The starting design is a nanobody set against a DUF1292 domain-containing protein from Eubacteriales. Its CDR2 runs along a target strand, while its CDR3, helped by CDR1 and the framework, rests on a helical surface. Every structure and outcome here is a computer prediction, and none has been measured.

Target sequence: MDGGIVMEHNPLMSFNDGLEITYSDLKHNNGEDYIILYFEKPNGKESGFNSAKLKYPGNTFSEVNGFNESEMEELMKHAAKTAPLALEFSKEDSVAEV

Starting nanobody: QVQLVESGGGSVQAGGSLRLSCAASGYIPSGAVLAWFRQAPGKGDERVAVILTDEDAGNYADSVKGRFTISQDNAKNTVYLQMNSLKPEDTALYYCASFNFDWGIGLFSNWGQGTQVTVSS

Computed backbone of the complex, before any changes:
Amino acid sequence: MDGGIVMEHNPLMSFNDGLEITYSDLKHNNGEDYIILYFEKPNGKESGFNSAKLKYPGNTFSEVNGFNESEMEELMKHAAKTAPLALEFSKEDSVAEV
Amino acid sequence: QVQLVESGGGSVQAGGSLRLSCAASGYIPSGAVLAWFRQAPGKGDERVAVILTDEDAGNYADSVKGRFTISQDNAKNTVYLQMNSLKPEDTALYYCASFNFDWGIGLFSNWGQGTQVTVSS
Repeated sequence: MDGGIVMEHNPLMSFNDGLEITYSDLKHNNGEDYIILYFEKPNGKESGFNSAKLKYPGNTFSEVNGFNESEMEELMKHAAKTAPLALEFSKEDSVAEV
Repeated sequence: QVQLVESGGGSVQAGGSLRLSCAASGYIPSGAVLAWFRQAPGKGDERVAVILTDEDAGNYADSVKGRFTISQDNAKNTVYLQMNSLKPEDTALYYCASFNFDWGIGLFSNWGQGTQVTVSS
């Protein structure tokens, strides 16, 4: 058993405050190309993390766990700067696999 | 219009350190994304490190994580790559580029000419 069910949390950006942003492989739905950004940050508890997902383009947060409203505003600011980069990385990764 | 120029390359023995500079000649917006790439002889490009300027944020290739550190000058016109514990496999042409997001299109551009790093065993 090799545990190969984790498809992709591709590294994108690590912040000094412990926030980690990763991105999914490129996805296609109804002619739309998109990715999911994953946000994770230690919450000060043993093995505990705050987490959220963001669909880009479209900027829809989902599966929010532990982040408060002010923190979510900060995540959106980070996403605005890094999500276009993640989309480009996912497109490059997709072509390289062909 | 920005032009990027790399410097600081050279020859070192394995285990040594070098600090590369990527100096911009033009305007770099706050929150820009810059990256270091390298190309070893006969190999494709490898994205080595990425920085989001004016944030304490970056990312590294697995092959250099823990050994290389990307940073910027407070003046914001220069990005650095501190390379410690260098290995022969780090021998490559190192160059930088900026990520531009114009008209809904994002891609790396403004490629520098590069600075050679050679690590002897």

Positions are counted straight along each chain, with no antibody numbering scheme. In CDR2, the binder's D56 and G58 make backbone hydrogen bonds with target N16 and S14, and its N59 meets target P11 and L12. The binder's L52 and A57 cover target M13 and F15, and its E55 forms a salt bridge with target K81. On the helical side, binder V33, F99, F101 and F108 share a patch made of target P84, L85, E88 and F89, while binder R47 pairs with target E92. Each design below alters the incumbent, the best design so far, and is judged against it.

The first design changes D to N at position 56 and F to Y at position 99. Predicted binding is greatly reduced. Binder D56 lay against target N16 and binder F99 against target P84, L85 and E88, but the variant has no reliable placement. One change removes a charge and the other adds a hydroxyl, and their effects cannot be separated.

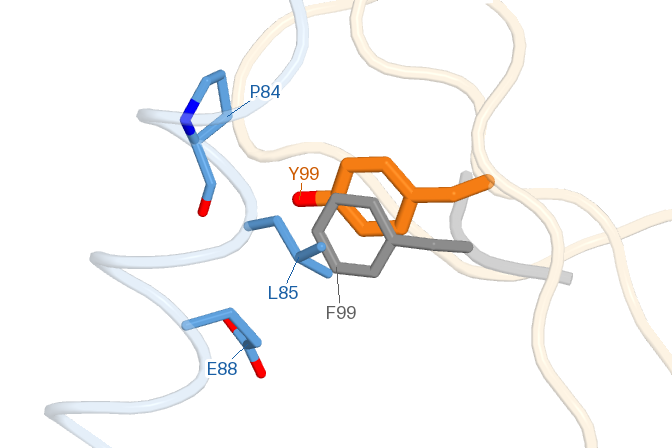
F to Y at position 99 near target P84, L85 and E88, with the old side chain gray, the new one orange and target residues blue. The close-ups each come from a single predicted structure, whose polar contacts are dashed; some don't hold up in repeat predictions, and the text doesn't count them.

With D to T at position 56 and A to F at position 57, the modelled interface deteriorates sharply. No trustworthy pose emerges. The small binder A57 sat against target M13 and F15, so a phenyl ring may crowd the strand, though the change beside target N16 could also be responsible.

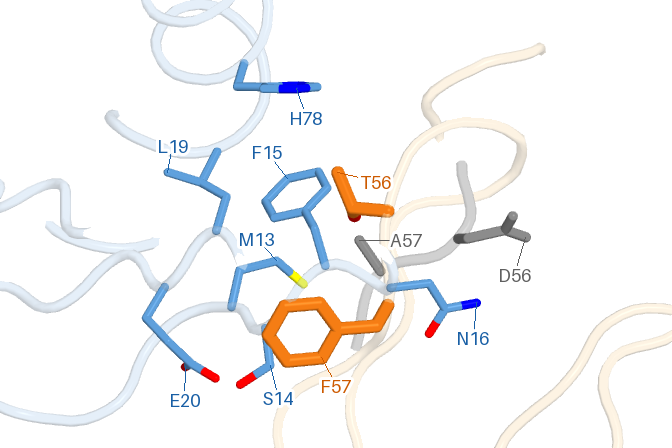
A to F at position 57 and D to T at position 56, laid onto the earlier pose near target M13, S14, F15 and N16.

Changing L to N at position 52 alone brings a large predicted loss. The leucine touched target M13, F15 and K81, spanning strand and helix, and with asparagine the binder finds no convincing position. The two side chains are similar in size, which suggests that nonpolar character matters here.

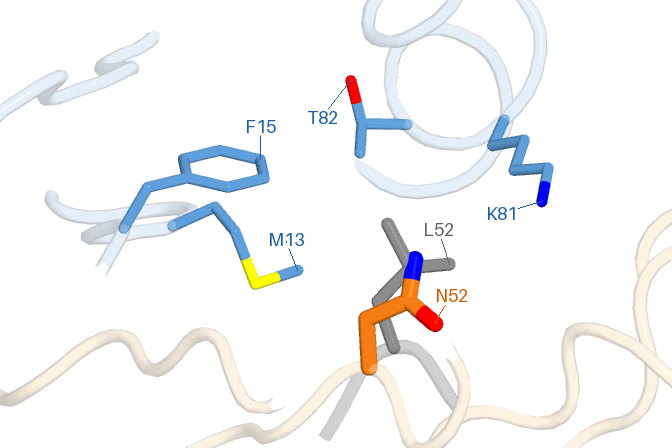
L to N at position 52, with target M13, F15, K81 and T82.

The next design changes D to E at position 56 and G to T at position 58. Predicted binding is improved. The longer binder E56 hydrogen bonds to target N16, replacing the earlier backbone bond and packing, and binder T58 keeps the backbone bond to target S14. Binder V50 gains contact with target M13, while binder N59 stops packing against target P11. Threonine favors extended strands far more than glycine does and may steady this pairing, but either change could supply the gain. Both enter the incumbent.

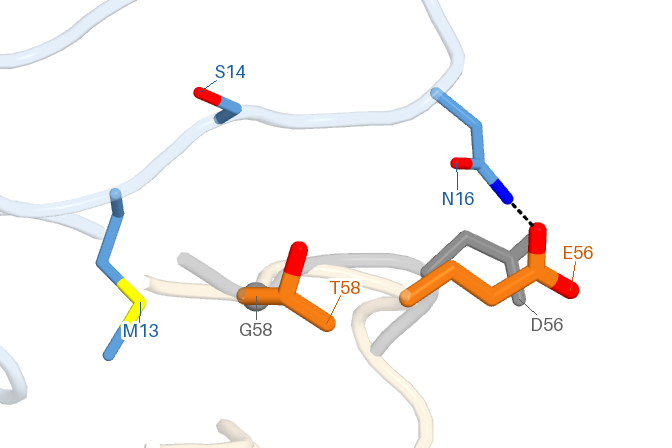
D to E at position 56 and G to T at position 58, with target M13, S14 and N16.

After N to Y at position 59, the modelled interface improves. The asparagine hydrogen bonded to the backbone of target P11 and L12. Tyrosine gives up those bonds but lies against both residues and reaches target F89. Binder V50 also meets F89, and binder R47 adds a salt bridge to target D93, although binder L52 loses target F15. A broad ring linking strand and helix seems worth more than the polar bonds, and Y59 is carried forward.

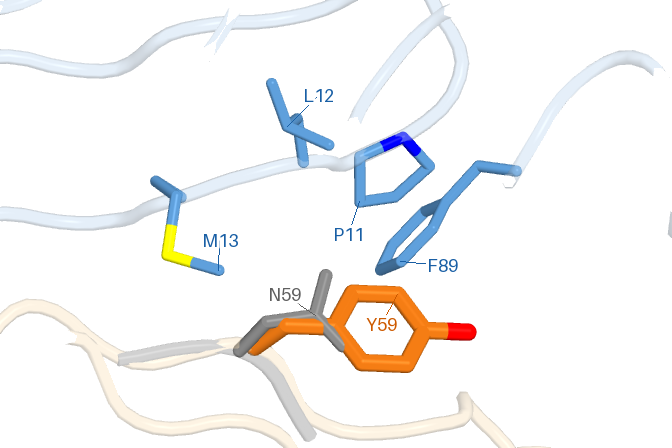
N to Y at position 59, with target P11, L12, M13 and F89.

Combining L to D at position 52 with I to M at position 105 gives a predicted loss. Binder D52 forms a salt bridge with target K81 but lacks the leucine's packing on target M13. Binder E55 loses its own bridge to K81, and binder V50 leaves M13. Neither side chain at CDR3 position 105 touches the target consistently. The likely reading is that one salt bridge merely replaces another while nonpolar cover is lost.

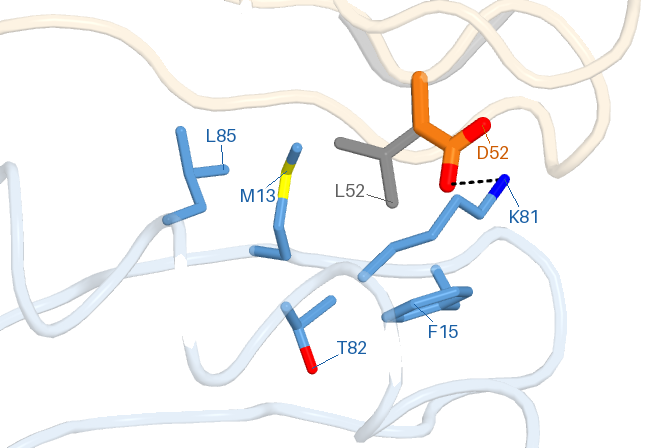
L to D at position 52, with target M13, F15, K81, T82 and L85.

A design with A to G at position 57 and Y to D at position 59 shows much reduced predicted binding. The glycine only grazes target M13, S14 and F15. The aspartate still meets target P11 and L12 but misses F89, and binder V50 loses both M13 and F89. Each change strips away nonpolar surface, so both may contribute.

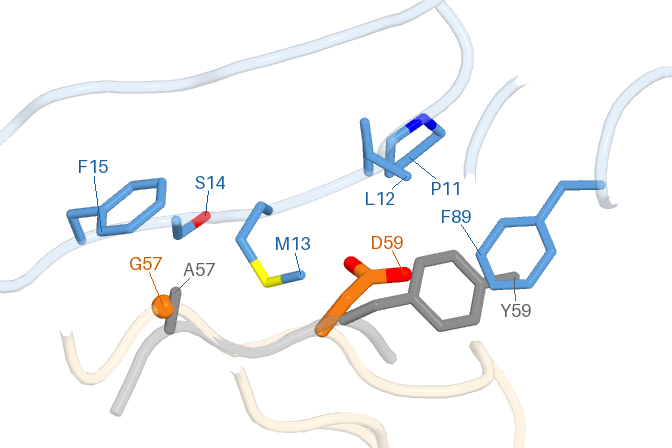
Y to D at position 59 and A to G at position 57, with target P11 to F15 and F89.

When F to Y at position 99 is paired with F to T at position 101, the modelled interface deteriorates greatly. Binder Y99 hydrogen bonds to the backbone of target L85 and still lies against it, but leaves P84 and E88. Binder T101 touches target K81 in place of P84. Binder W103 finds new contacts, yet binder V33 and F108 lose target L85 and F89 respectively, suggesting a disturbed fit along the helix.

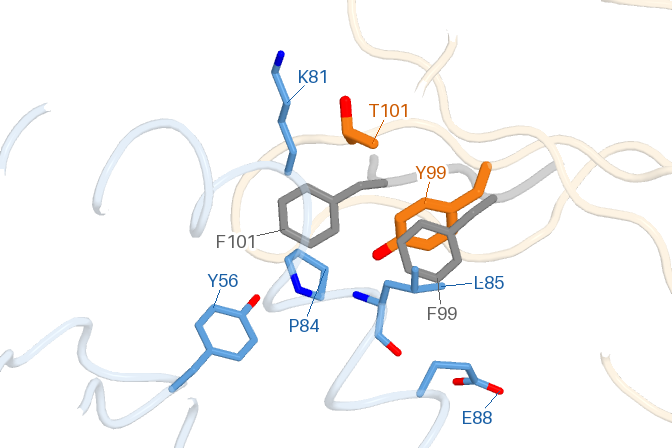
F to Y at position 99 and F to T at position 101, with target Y56, K81, P84, L85 and E88.

Y to A at position 59, together with F to Y at position 108, produces a large predicted loss. Both original rings touched target F89, and binder F108 also covered target L85 and E88. With one ring removed and the other made more polar, no dependable pose remains to show which matters more.

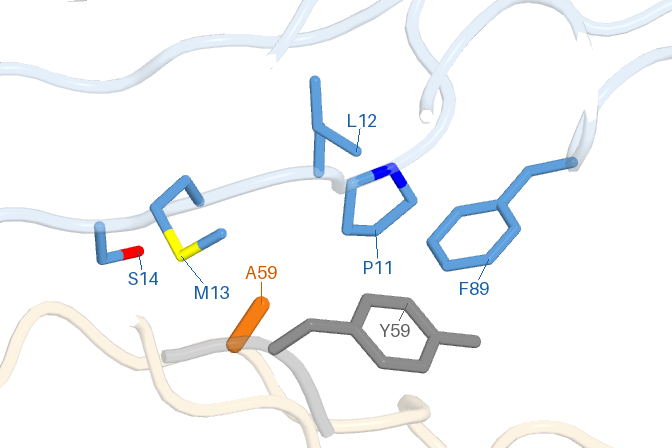
Y to A at position 59, with target P11, L12, M13, S14 and F89.

The next changes are T to H at position 58 and G to P at position 106, and predicted binding is steeply reduced. Binder H58 keeps the backbone bond to target S14 and adds packing there, while binder P106 loses the glycine's faint touch on target E88. The whole binder shifts, taking its V50 and Y59 off target F89 and breaking the bridge from its E55 to target K81. Proline may distort CDR3, though the histidine cannot be cleared.

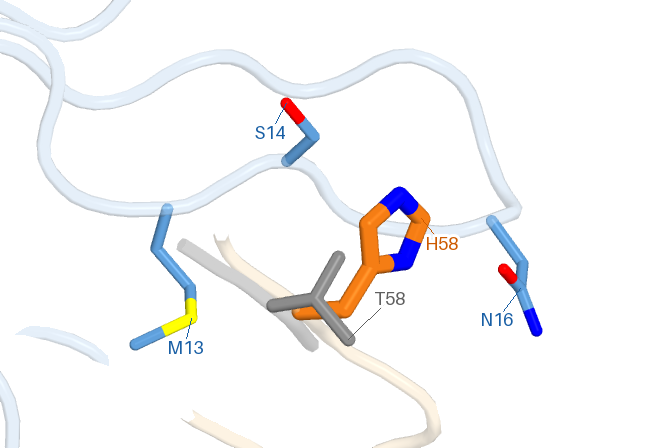
T to H at position 58, with target M13, S14 and N16.

With G to K at position 31 and T to V at position 58, the predicted loss is large. In CDR1, G31 made a backbone hydrogen bond to target K81, whereas lysine makes no lasting contact. Binder V58 preserves the bond to target S14, but binder E55 loses its salt bridge. Placing a positive charge near K81 is a plausible cause, although the valine is not tested alone.

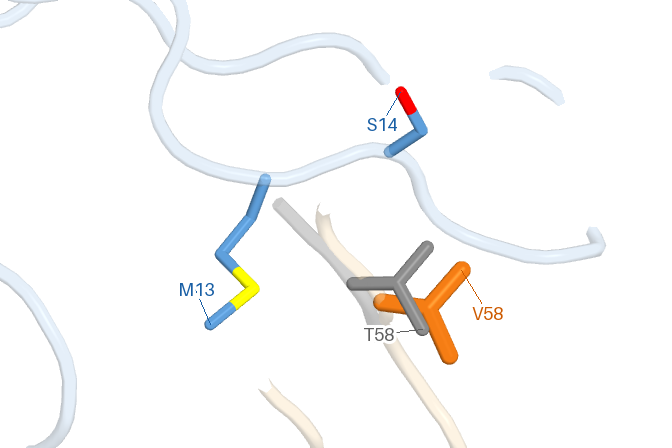
T to V at position 58, with target M13 and S14.

T to S at position 58, by itself, reduces predicted binding. The backbone bond to target S14 survives, but binder A57 slips off target M13, and binder E55 gains a hydrogen bond to target H78. Serine keeps the hydroxyl and lacks only a methyl group, so threonine's branched shape may help hold this stretch in place.

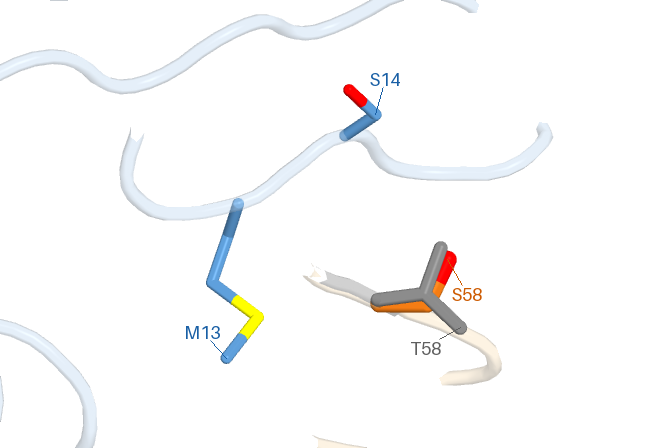
T to S at position 58, with target M13 and S14.

On its own, F to Y at position 99 makes the modelled interface deteriorate markedly. The phenylalanine covered target P84, L85 and E88, but the tyrosine only brushes target E92, and binder F108 loses target F89. The site apparently has no good place for an added hydroxyl. This change could therefore account for the earlier losses that included it, without proving its partners harmless.

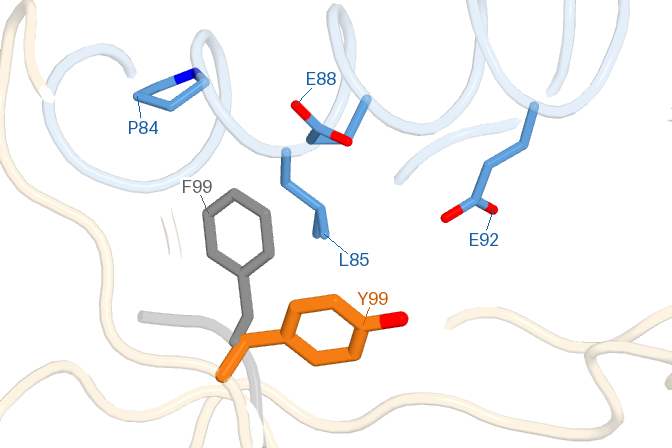
F to Y at position 99, with target P84, L85, E88 and E92.

Changing D to E at position 54 and I to M at position 105 yields a predicted gain. Neither original side chain had a persistent contact. Now binder E54, in CDR2, lightly touches target K81, binder M105 skims target P84, L87 and K91, and binder F101 adds packing on K81. Longer, flexible side chains may suit the rim of the interface, but such faint contacts only partly explain the result. The incumbent takes both changes.

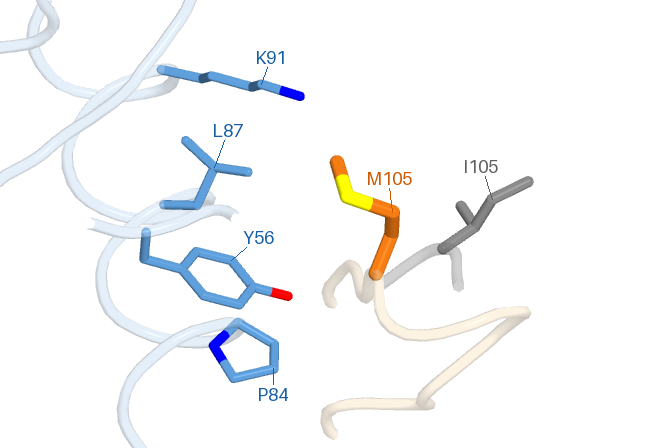
I to M at position 105, with target Y56, P84, L87 and K91.

G to A at position 31 with F to V at position 108 leaves predicted binding greatly reduced. The alanine loses the backbone bond to target K81, and the valine keeps none of the ring's contacts with target L85, E88 and F89. Binder L107 moves onto L85 and E88, but binder V50 and Y59 lose F89, and binder R47 parts from target E92.

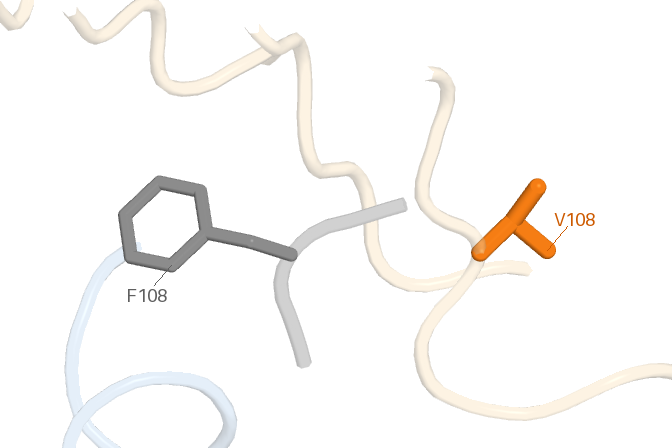
F to V at position 108, with the old binder laid onto the new pose and no target residue close enough to draw.

F to S at position 108 alone also brings a large predicted loss. Serine makes no stable contact where the ring covered target L85, E88 and F89. Binder G31, R47 and V50 lose their links to target K81, E92 and F89 respectively. Such widespread effects suggest that the ring helps seat the whole binder on the helix.

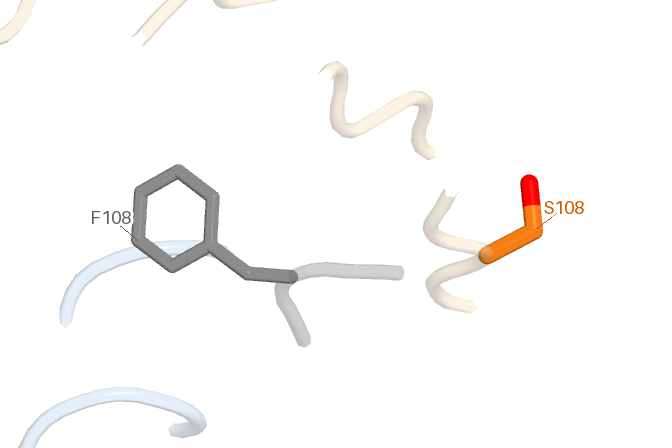
F to S at position 108, with the old binder laid onto the new pose and no target residue near enough to show.

Following A to Y at position 57 and L to H at position 107, the modelled interface deteriorates severely, and the pose becomes uncertain. Binder L107 had only glanced off target E88, whereas binder A57 fitted against target M13 and F15. Crowding at position 57 would agree with the earlier phenylalanine result, though both rings came with a second change.

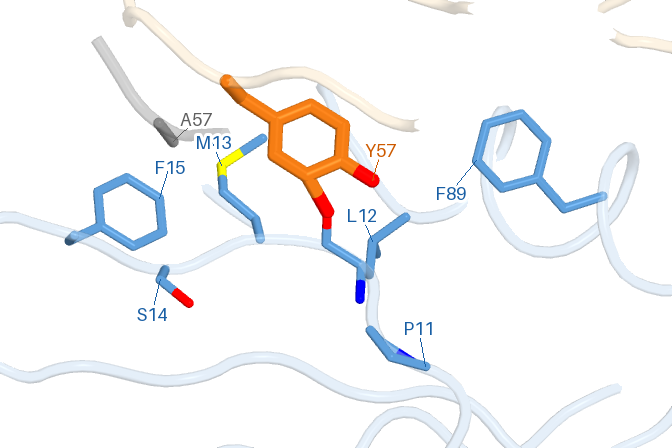
A to Y at position 57, with target P11 to F15 and F89.

For G to L at position 106 and L to I at position 107, predicted binding is much reduced. Both positions were marginal contacts, and afterwards binder L106 just reaches target E88 while binder I107 stays clear. More tellingly, the unchanged binder F99 loses target P84, L85 and E88. These loop residues probably matter through the shape they give CDR3.

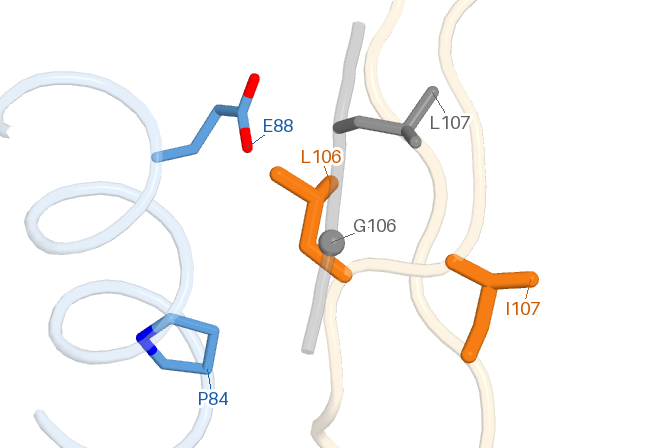
G to L at position 106 and L to I at position 107, with target P84 and E88.

E to K at position 55 combined with F to Y at position 99 results in a large predicted loss. Binder K55 still touches target F15 and reaches H78, but a like charge now sits by target K81 in place of the salt bridge. Binder Y99 leaves target P84, extends to F89 and hydrogen bonds to E92, while binder Y59 loses F89. Repulsion probably hurts, but the tyrosine was already costly alone.

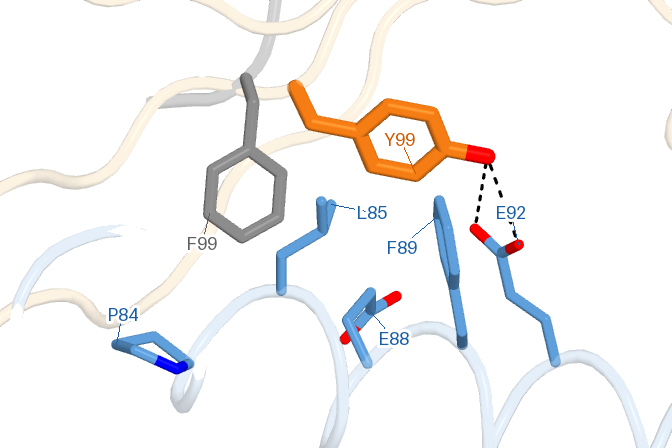
F to Y at position 99, with target P84, L85, E88, F89 and E92.

The best design overall carries D to E at positions 54 and 56, G to T at position 58, N to Y at position 59 and I to M at position 105. Its predicted binding is greatly improved over the start, and its modelled interface is confident.

Final nanobody: QVQLVESGGGSVQAGGSLRLSCAASGYIPSGAVLAWFRQAPGKGDERVAVILTEEEATYYADSVKGRFTISQDNAKNTVYLQMNSLKPEDTALYYCASFNFDWGMGLFSNWGQGTQVTVSS

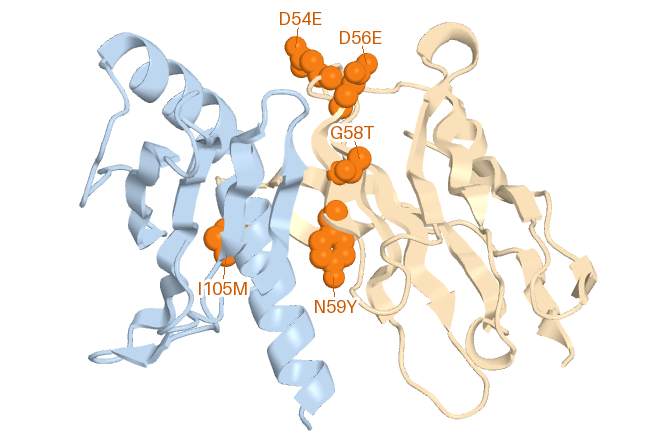
The whole final complex, with the target pale blue, the binder pale orange and side chains that differ from the start as orange spheres.

The predictions favor a binder that holds the target's strand and helix together. Along the strand, they favor T at binder position 58, bonded through its backbone to target S14, with E at 56 reaching target N16. Target M13 and F15 are best covered by nonpolar L at 52 and, on less direct evidence, a small A at 57. An aromatic Y at 59 joins target P11 and L12 to F89.

On the helix, the predictions favor F at binder positions 99 and 108 over target P84, L85, E88 and F89, with F101 alongside. The best design also keeps binder G31 and acidic E55 at target K81, and basic R47 at target E92 and D93, with long side chains at 54 and 105 on the rim. The clearest things to avoid are a polar residue at 52, S at 58, an added hydroxyl at 99 and loss of the ring at 108. Paired changes also warn against bulk at 57, positive charge near target K81 and replacing the binder's G106.